Review of a minibinder against an ACT domain-containing protein

The target was an ACT domain-containing protein from Pseudomonadota.

Target sequence: MHGRRSNPTAPTPPDAALCGSPVPVSDLQVLLRDMAPQRQPGRWRFVAAPSDGDLGACRPLAVFREPEGTTWLVDDHDARRLGVEDAPAHAWIMLGVYSDLQAVGLTAAVSSALAEAGIACNVVAALHHDHLFVPEADAGRALECLRRLGDDRR

Starting binder: SLEERMREVIEEAARLAKEGRFRDAAELANEYVEGLSEEDAKEFYERFYKEMYRAHLELKRRRRQ

Folding the sequences together gives this model.
């Protein structure tokens, strides 16, 4: 199988004159300049929540209810307690800038930069900050990629 | 001591944040945290982000006035 030459359904971008004006580019550039990526301590795993046992002893960072069951995001301590240390470990990188609803494009720009660098990324856009989870081995590369994204807008 | 050093770093970060210099505060924090154990880094970030959030709210109040 050689590389596919074209996607038969490749989207045609809409005419900019027909869309309302997006958030000004300078606002996004300020957010990228100031996003301030900060690696948090610990190693983090997405795992299945236990059906019983020592549930009250664990302190998952995040919880997501899916049709197959509840997903927990847990640190090493809880992963050991749950017996799930073989699940892939991630670094948690928080974007220090305080996002608001007017911050169109921040998550997309960050995700695109990491994808171009070949770095898998799970994004959780929370109330105050975007949170990124990347494979532990890629943490250094991810931080550098994000710093360059911000430094390019200084 | 560790506690005195941590307090000094957080106080400087807070001064920067109150001036709207959140990137500079974060860079100060990132440099300091590289020398900490995981447990100390967790304690530092809990205290640090409380100060960042206080500064953020204060600056939002000023801009809305």
């Amino acid at each position: 199988m050689h590389g596919r030459r074209s996607n038969p359904t490749a989207p045609t971008p809409p005419d900019a004159a027909l869309c309302g004006s997006p958030v000004p580019v300078s606002d996004l550039q300020v957010l990228l300049r100031d996003m301030a990526p900060q690696r948090q301590p610990g190693r983090w795993r997405f795992v299945a929540a236990p059906s019983d046992g020592d549930l009250g002893a664990c302190r998952p960072l995040a919880v997501f209810r899916e049709p197959e069951g509840t997903t927990w995001l847990v640190d090493d301590h809880d992963a050991r307690r749950l017996g799930v240390e073989d699940a892939p470990a991630h670094a948690w990188i928080m974007l220090g800038v305080y996002s608001d609803l007017q911050a169109v494009g921040l998550t997309a720009a960050v995700s695109s930069a990491l994808a171009e660098a070949g770095i898998a990324c799970n994004v959780v856009a929370a109330l105050h900050h975007d949170h990124l989870f990347v494979p532990e081995a890629d943490a250094g590369r991810a931080l550098e990629c994000l710093r360059r994204l911000g430094d390019d807008r200084r | 001591s560790l506690e005195e050093r941590m307090r000094e770093v957080i106080e400087e970060a807070a001064r920067l944040a109150k001036e709207g210099r959140f990137r500079d505060a974060a860079e100060l924090a990132n440099e300091y945290v590289e020398g900490l154990s995981e447990e100390d880094a967790k304690e530092f970030y809990e205290r640090f982000y409380k100060e960042m959030y206080r500064a953020h709210l204060e600056l939002k109040r000023r801009r809305r006035q």

All structures and binding outcomes described here were computed rather than measured.

Trial 1 changed the binder's Tyr53 to Leu and His56 to Lys, and the predicted effect on affinity was detrimental. Both original rings, on helix 3, had rested against the target's Tyr98, and Tyr53 also met His128 and made a backbone hydrogen bond to Tyr98. The variant could not be placed reliably, perhaps because that aromatic packing had anchored the helix.

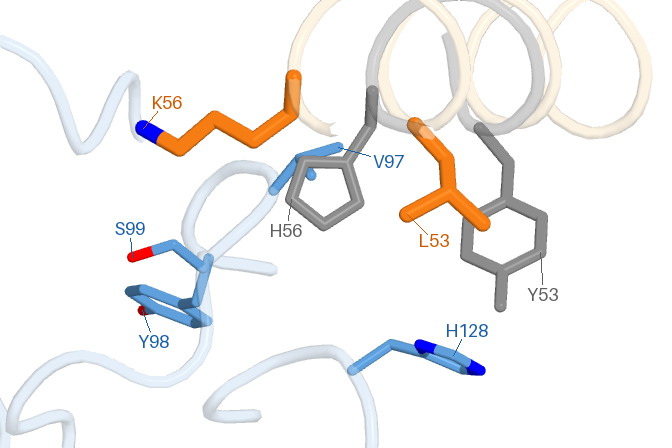
Tyr53 to Leu and His56 to Lys near the target's Tyr98 and His128, with old side chains gray, new ones orange and target residues blue. Only one of the repeated predictions is pictured each time, with dashes for its possible hydrogen bonds; some don't hold up in repeat predictions, and the text doesn't count them.

In trial 2, Lys42 to Arg and Tyr45 to Phe, compared with the best design so far, produced tighter predicted binding. Both helix 3 positions still lay against the target's Pro41, and Phe45 kept the contact with Gln40. The binder's Ala26 gained a backbone hydrogen bond to the target's Gln38. A less polar ring may have suited the proline surface, though neither replacement was tested alone. Both were carried forward.

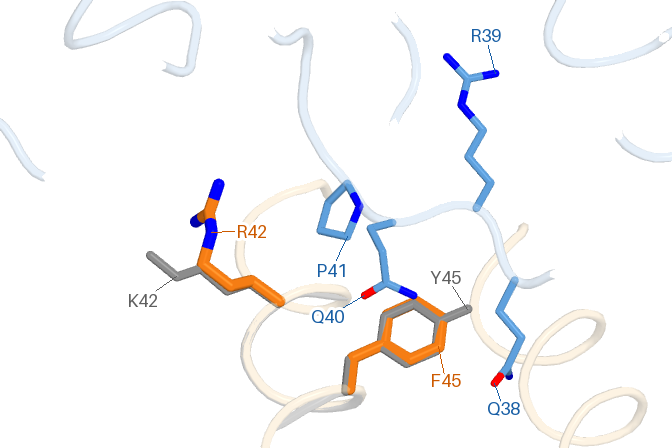
Tyr45 to Phe and Lys42 to Arg beside target residues Gln38 to Pro41, with the old binder laid onto the new pose.

For trial 3, Phe45 to Gln and Tyr53 to Val, the predicted binding verdict was strongly unfavorable. No dependable complex emerged. The binder had given up its rings at both the target's Pro41 and Tyr98, and a flexible amide and a short branched side chain probably could not cover the same surfaces.

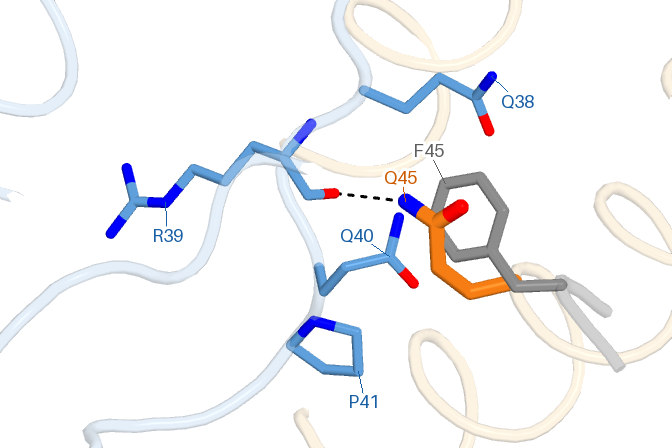
Phe45 to Gln beside the target's Gln38, Arg39, Gln40 and Pro41.

Per the model, trial 4, with Glu27 to Phe, Glu38 to Pro, Phe48 to Tyr and Tyr49 to Leu, probably impaired recognition of the target. Position 27 lost its salt bridge to the target's Arg154, and position 38 its hydrogen bond to the Gly42 backbone. Leu49 still met the target's Met94 but could not hydrogen-bond to Gln38 and Gln40. A new bond from the binder's Tyr48 to the target's Gln38 apparently did not compensate.

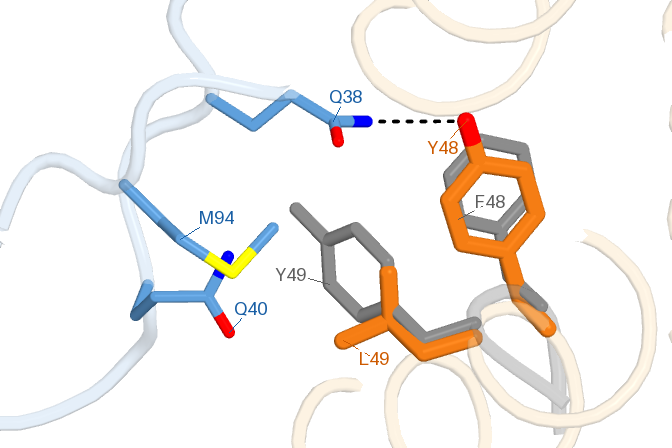
Tyr49 to Leu and Phe48 to Tyr near the target's Gln38, Gln40 and Met94.

Trial 5 combined Lys18 to Leu, Glu38 to Asp, Lys50 to Ala and Ala55 to Val, and the expected effect on affinity was beneficial. Only position 38 engaged the target, where the shorter Asp traded the hydrogen bond to Gly42 for packing against Pro41. Elsewhere, the binder's Arg23 and Glu27 lost their links to the target's Arg33 and Arg154, so the contacts did not readily explain the gain. All four replacements were kept.

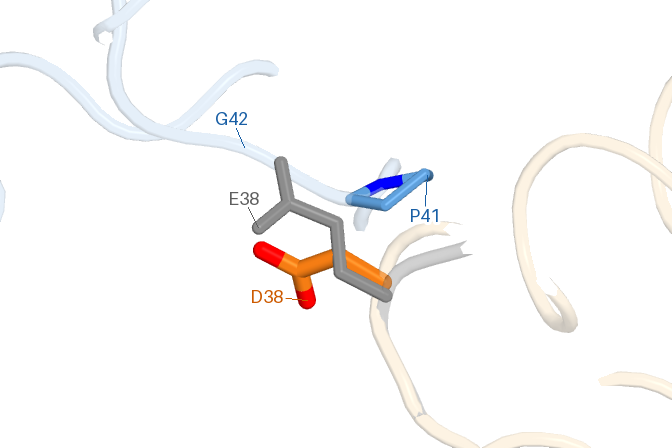
Glu38 to Asp beside the target's Pro41 and Gly42.

In trial 6, Arg23 to Asp, Arg42 to Trp and Tyr53 to Leu produced much looser predicted binding than the best design so far, with no trustworthy pose. Arg23, on helix 2, had formed a salt bridge with the target's Asp151, which an aspartate would be expected to repel. The binder's Arg42 had only grazed the target, but losing the Tyr53 ring could also have been responsible.

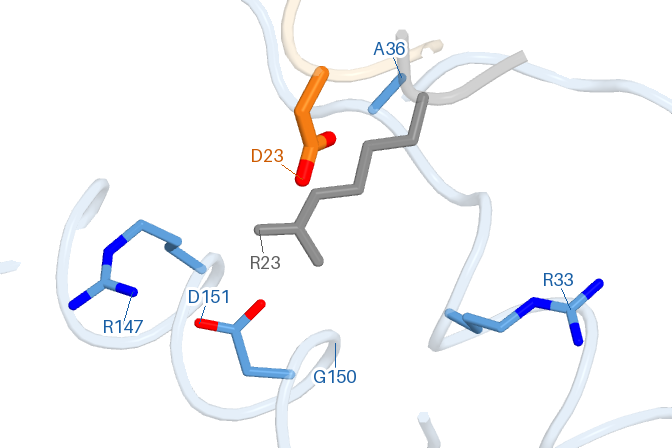
Arg23 to Asp near the target's Arg33, Arg147, Gly150 and Asp151.

Looking at trial 7, Phe22 to Lys and Ala26 to Thr, the computed verdict was strongly unfavorable. Lys22 lay against the target's Asp34, which Phe had only brushed, but formed no salt bridge. Thr26 remained against the target's Ala36 and Gln38 while losing the backbone hydrogen bond to Gln38. Its branched side chain may have been too bulky for this close approach of helix 2.

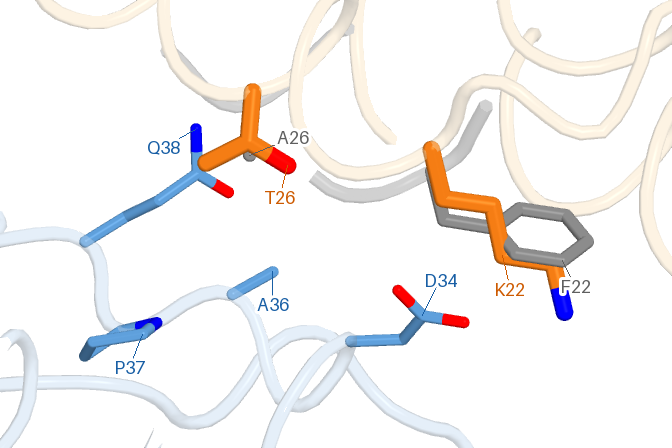
Ala26 to Thr and Phe22 to Lys beside the target's Asp34, Ala36, Pro37 and Gln38.

Trial 8 changed Tyr32 to Phe, Phe48 to His and Tyr49 to Asn, which, per the model, probably enhanced recognition. Position 32 stayed off the interface, and position 48 still only skimmed the target's Gln38. Asn49 gave up the tyrosine's hydrogen bonds to the target's Gln38 and Gln40, and the binder's Ala26 and Asn30 also lost bonds to Gln38. However, the binder's Arg23 gained a hydrogen bond to the target's Gly150 backbone, and His56 reached its Leu101. The smaller residue at 49 may have let the binder settle differently. All three replacements were carried forward.

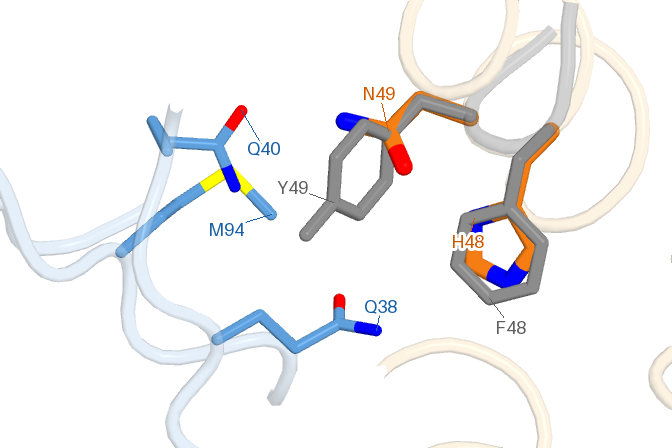
Tyr49 to Asn and Phe48 to His near the target's Gln38, Gln40 and Met94.

The predicted effect of trial 9, Phe45 to Arg and Tyr53 to Met, was severely detrimental. Phe45 had by then covered the target's Gln38, Gln40 and Pro41, while Tyr53 still met Tyr98 and His128. The model found no convincing arrangement for the variant, suggesting that long, flexible side chains were poor substitutes for these rings.

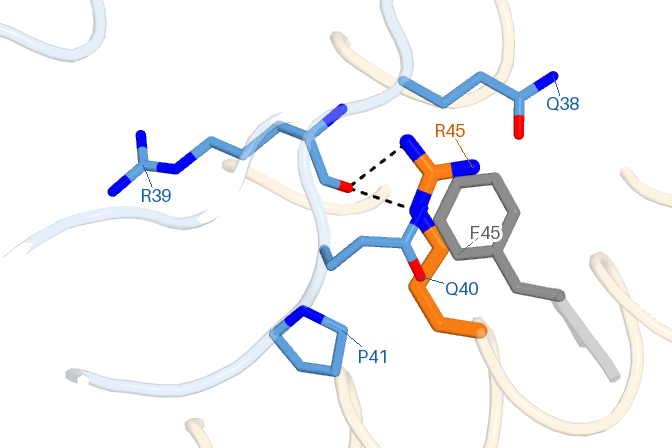
Phe45 to Arg alongside target residues Gln38 to Pro41.

In trial 10, Glu19 to Arg, Asp38 to Glu, Phe45 to Tyr and Asn49 to Tyr produced far looser modelled binding than the best design so far. Position 19 remained clear of the target. Tyr49 recovered a hydrogen bond to the target's Gln38, but Tyr45 lost contact with that residue, and the contacts gained in trial 8 disappeared. The binder's Glu38 approached the like-charged Asp75 of the target, a probable penalty despite a new salt bridge from the binder's Arg42 to that aspartate.

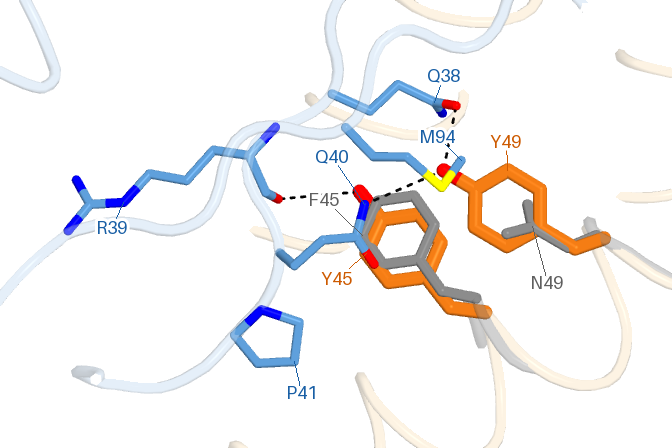
Phe45 to Tyr and Asn49 to Tyr near the target's Gln38, Gln40, Pro41 and Met94.

For trial 11, Asp38 to Glu and Phe45 to Leu, the predicted verdict was strongly unfavorable. Glu38 kept its contact with the target's Pro41, but Leu45 no longer reached that proline. The binder's Ala41 lost it too, and Ala26 and Asn30 stopped packing against the target's Gln38. Hydrophobicity alone seemed insufficient at position 45.

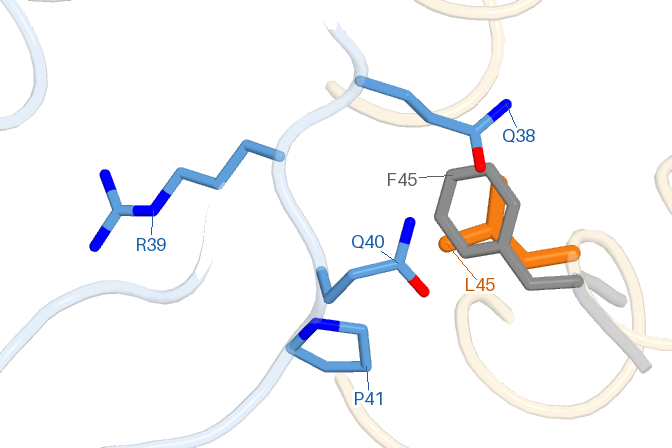
Phe45 to Leu beside the target's Gln38, Arg39, Gln40 and Pro41.

Per the model, trial 12, with Phe22 to Tyr, Asp38 to Thr, Ala41 to Leu and Phe45 to Arg, probably impaired recognition severely. Tyr22 and Leu41 kept their target partners, Asp34 and Pro41, while Thr38 lost contact. Arg45 hydrogen-bonded to the target's Arg39 backbone but no longer lay against Gln40. Helix 2 again lost its packing against the target's Gln38, suggesting a disturbed fit.

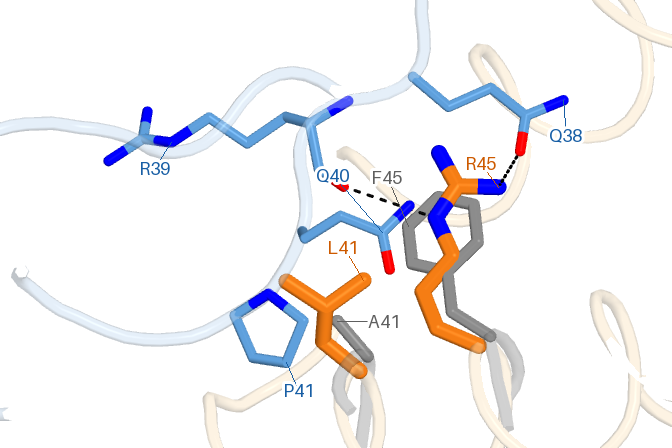
Phe45 to Arg and Ala41 to Leu near target residues Gln38 to Pro41, with the old binder laid onto the new pose.

Trial 13 paired Ala41 to Leu with Phe45 to Tyr, and the expected effect on affinity was heavily detrimental. Leu41 stayed against the target's Pro41, but Tyr45 lost both Gln40 and Pro41. The binder's Asn30 also lost its hydrogen bond to the target's Pro37 backbone. Added bulk on adjacent helical turns may have pushed the binder off this loop.

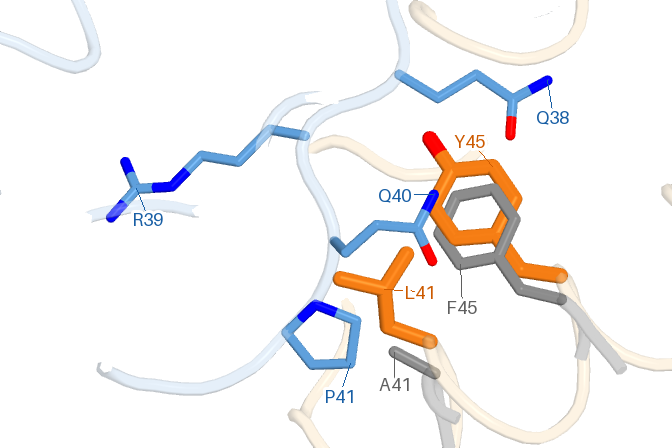
Phe45 to Tyr and Ala41 to Leu beside target residues Gln38 to Pro41.

In trial 14, Phe22 to Leu and Lys60 to Tyr produced much looser predicted binding than the best design so far. Leu22 touched more of the target, adding Ala36 and Val97 to Asp34. However, Tyr60 could not keep the lysine's salt bridge to the target's Asp100, and the binder's His56 and Arg23 lost their hydrogen bonds to Asp100 and Gly150. These polar losses plausibly outweighed the extra packing.

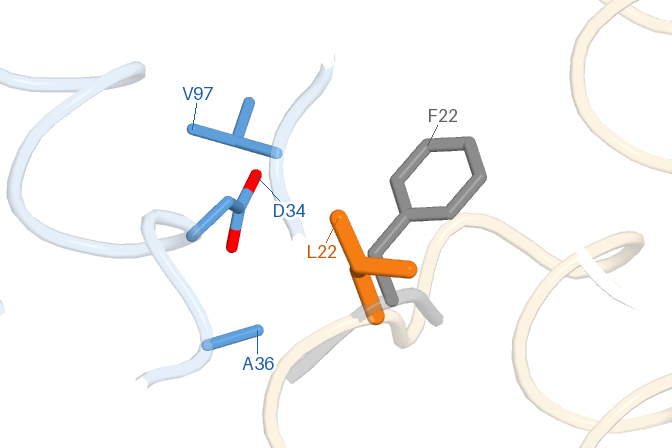
Phe22 to Leu near the target's Asp34, Ala36 and Val97.

Looking at trial 15, Asp38 to Ile, Ala41 to Gly, Arg42 to Trp and Phe45 to Glu, the modelled verdict was strongly unfavorable. Trp42 reached the target's Trp44 and Trp92, but Ile38 and Gly41 only grazed Pro41, and Glu45 lost the target's Gln38. Thinner cover over the proline, together with glycine's tendency to destabilize helices, may have explained the decline.

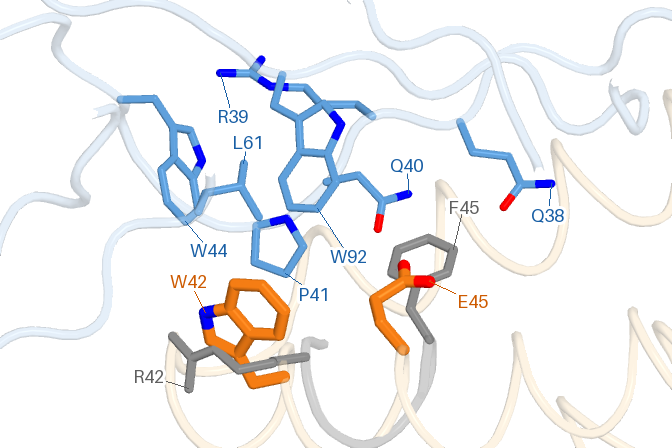
Phe45 to Glu and Arg42 to Trp near the target's Gln38, Gln40, Pro41, Trp44 and Trp92.

Trial 16 changed Phe22 to Asn, Arg42 to Tyr, Met52 to Phe and Tyr53 to His, which, per the model, probably impaired recognition greatly. The pose was too uncertain to interpret. Positions 42 and 52 had been peripheral, so losing Phe22 against the target's Asp34 or Tyr53 against its Tyr98 seemed the likelier cause.

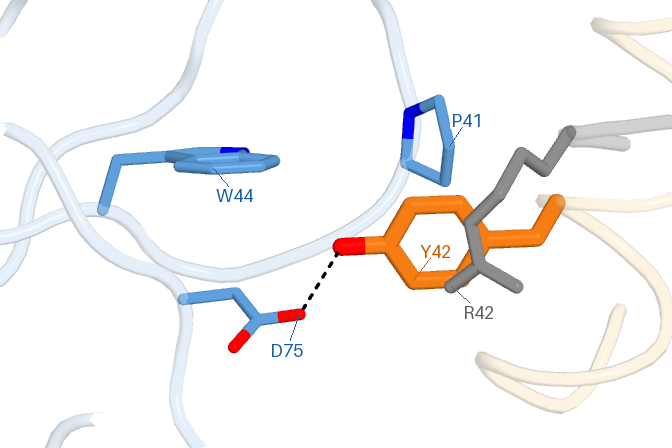
Arg42 to Tyr near the target's Pro41, Trp44 and Asp75.

The predicted effect of trial 17, Arg23 to Leu, Ala41 to Met and Met52 to Gly, was severely detrimental, and the binder could not be positioned with confidence. Leucine could supply neither arginine's salt bridge to the target's Asp151 nor its hydrogen bond to Gly150. Crowding at the target's Pro41 or a glycine within helix 3 could also have contributed.

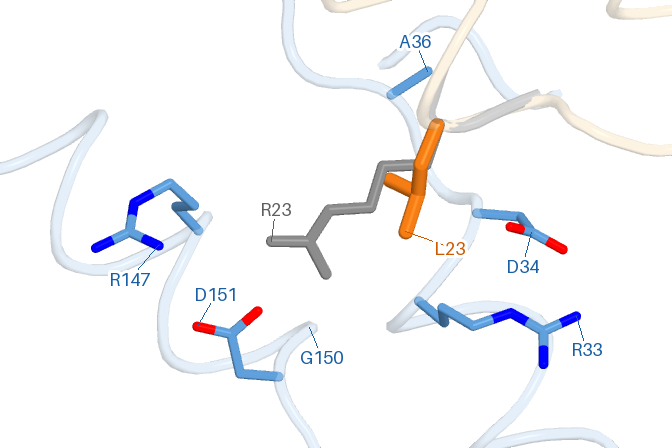
Arg23 to Leu near the target's Arg147, Gly150 and Asp151, with the variant laid onto the earlier design's pose.

The best design overall came from trial 8 and included the replacements from trials 2 and 5. It was predicted to bind far better than the start, with a confidently modelled interface.

Final binder: SLEERMREVIEEAARLALEGRFRDAAELANEFVEGLSDEDAREFFERHNAEMYRVHLELKRRRRQ

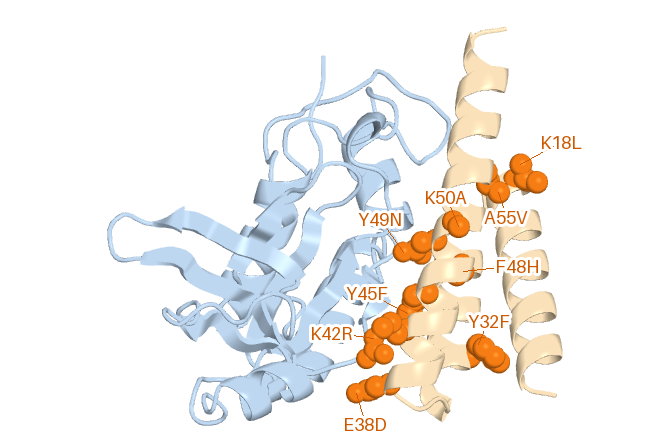
The whole final complex, with the target pale blue, the binder pale orange and side chains that differ from the start as orange spheres.

Because replacements always came in groups, the preferences remained inferences. On helix 3, the predictions favored Phe45 across the target's Gln38, Gln40 and Pro41, and Tyr53 against its Tyr98 and His128. They also favored the binder's small Ala41 and short Asp38 beside the target's proline, Asn over Tyr at position 49, and His56 and Lys60 as polar partners for the target's Asp100.

On helix 2, the predictions favored Phe22 against the target's Asp34, a positive Arg23 for Asp151 and Gly150, a compact Ala26 against Ala36 and Gln38, and Asn30 bonded to the Pro37 backbone. They argued against replacing Phe45 or Tyr53, enlarging the binder's alanines at 26 and 41, or giving up the salt bridges to the target's Asp151 and Asp100 while gaining contacts elsewhere.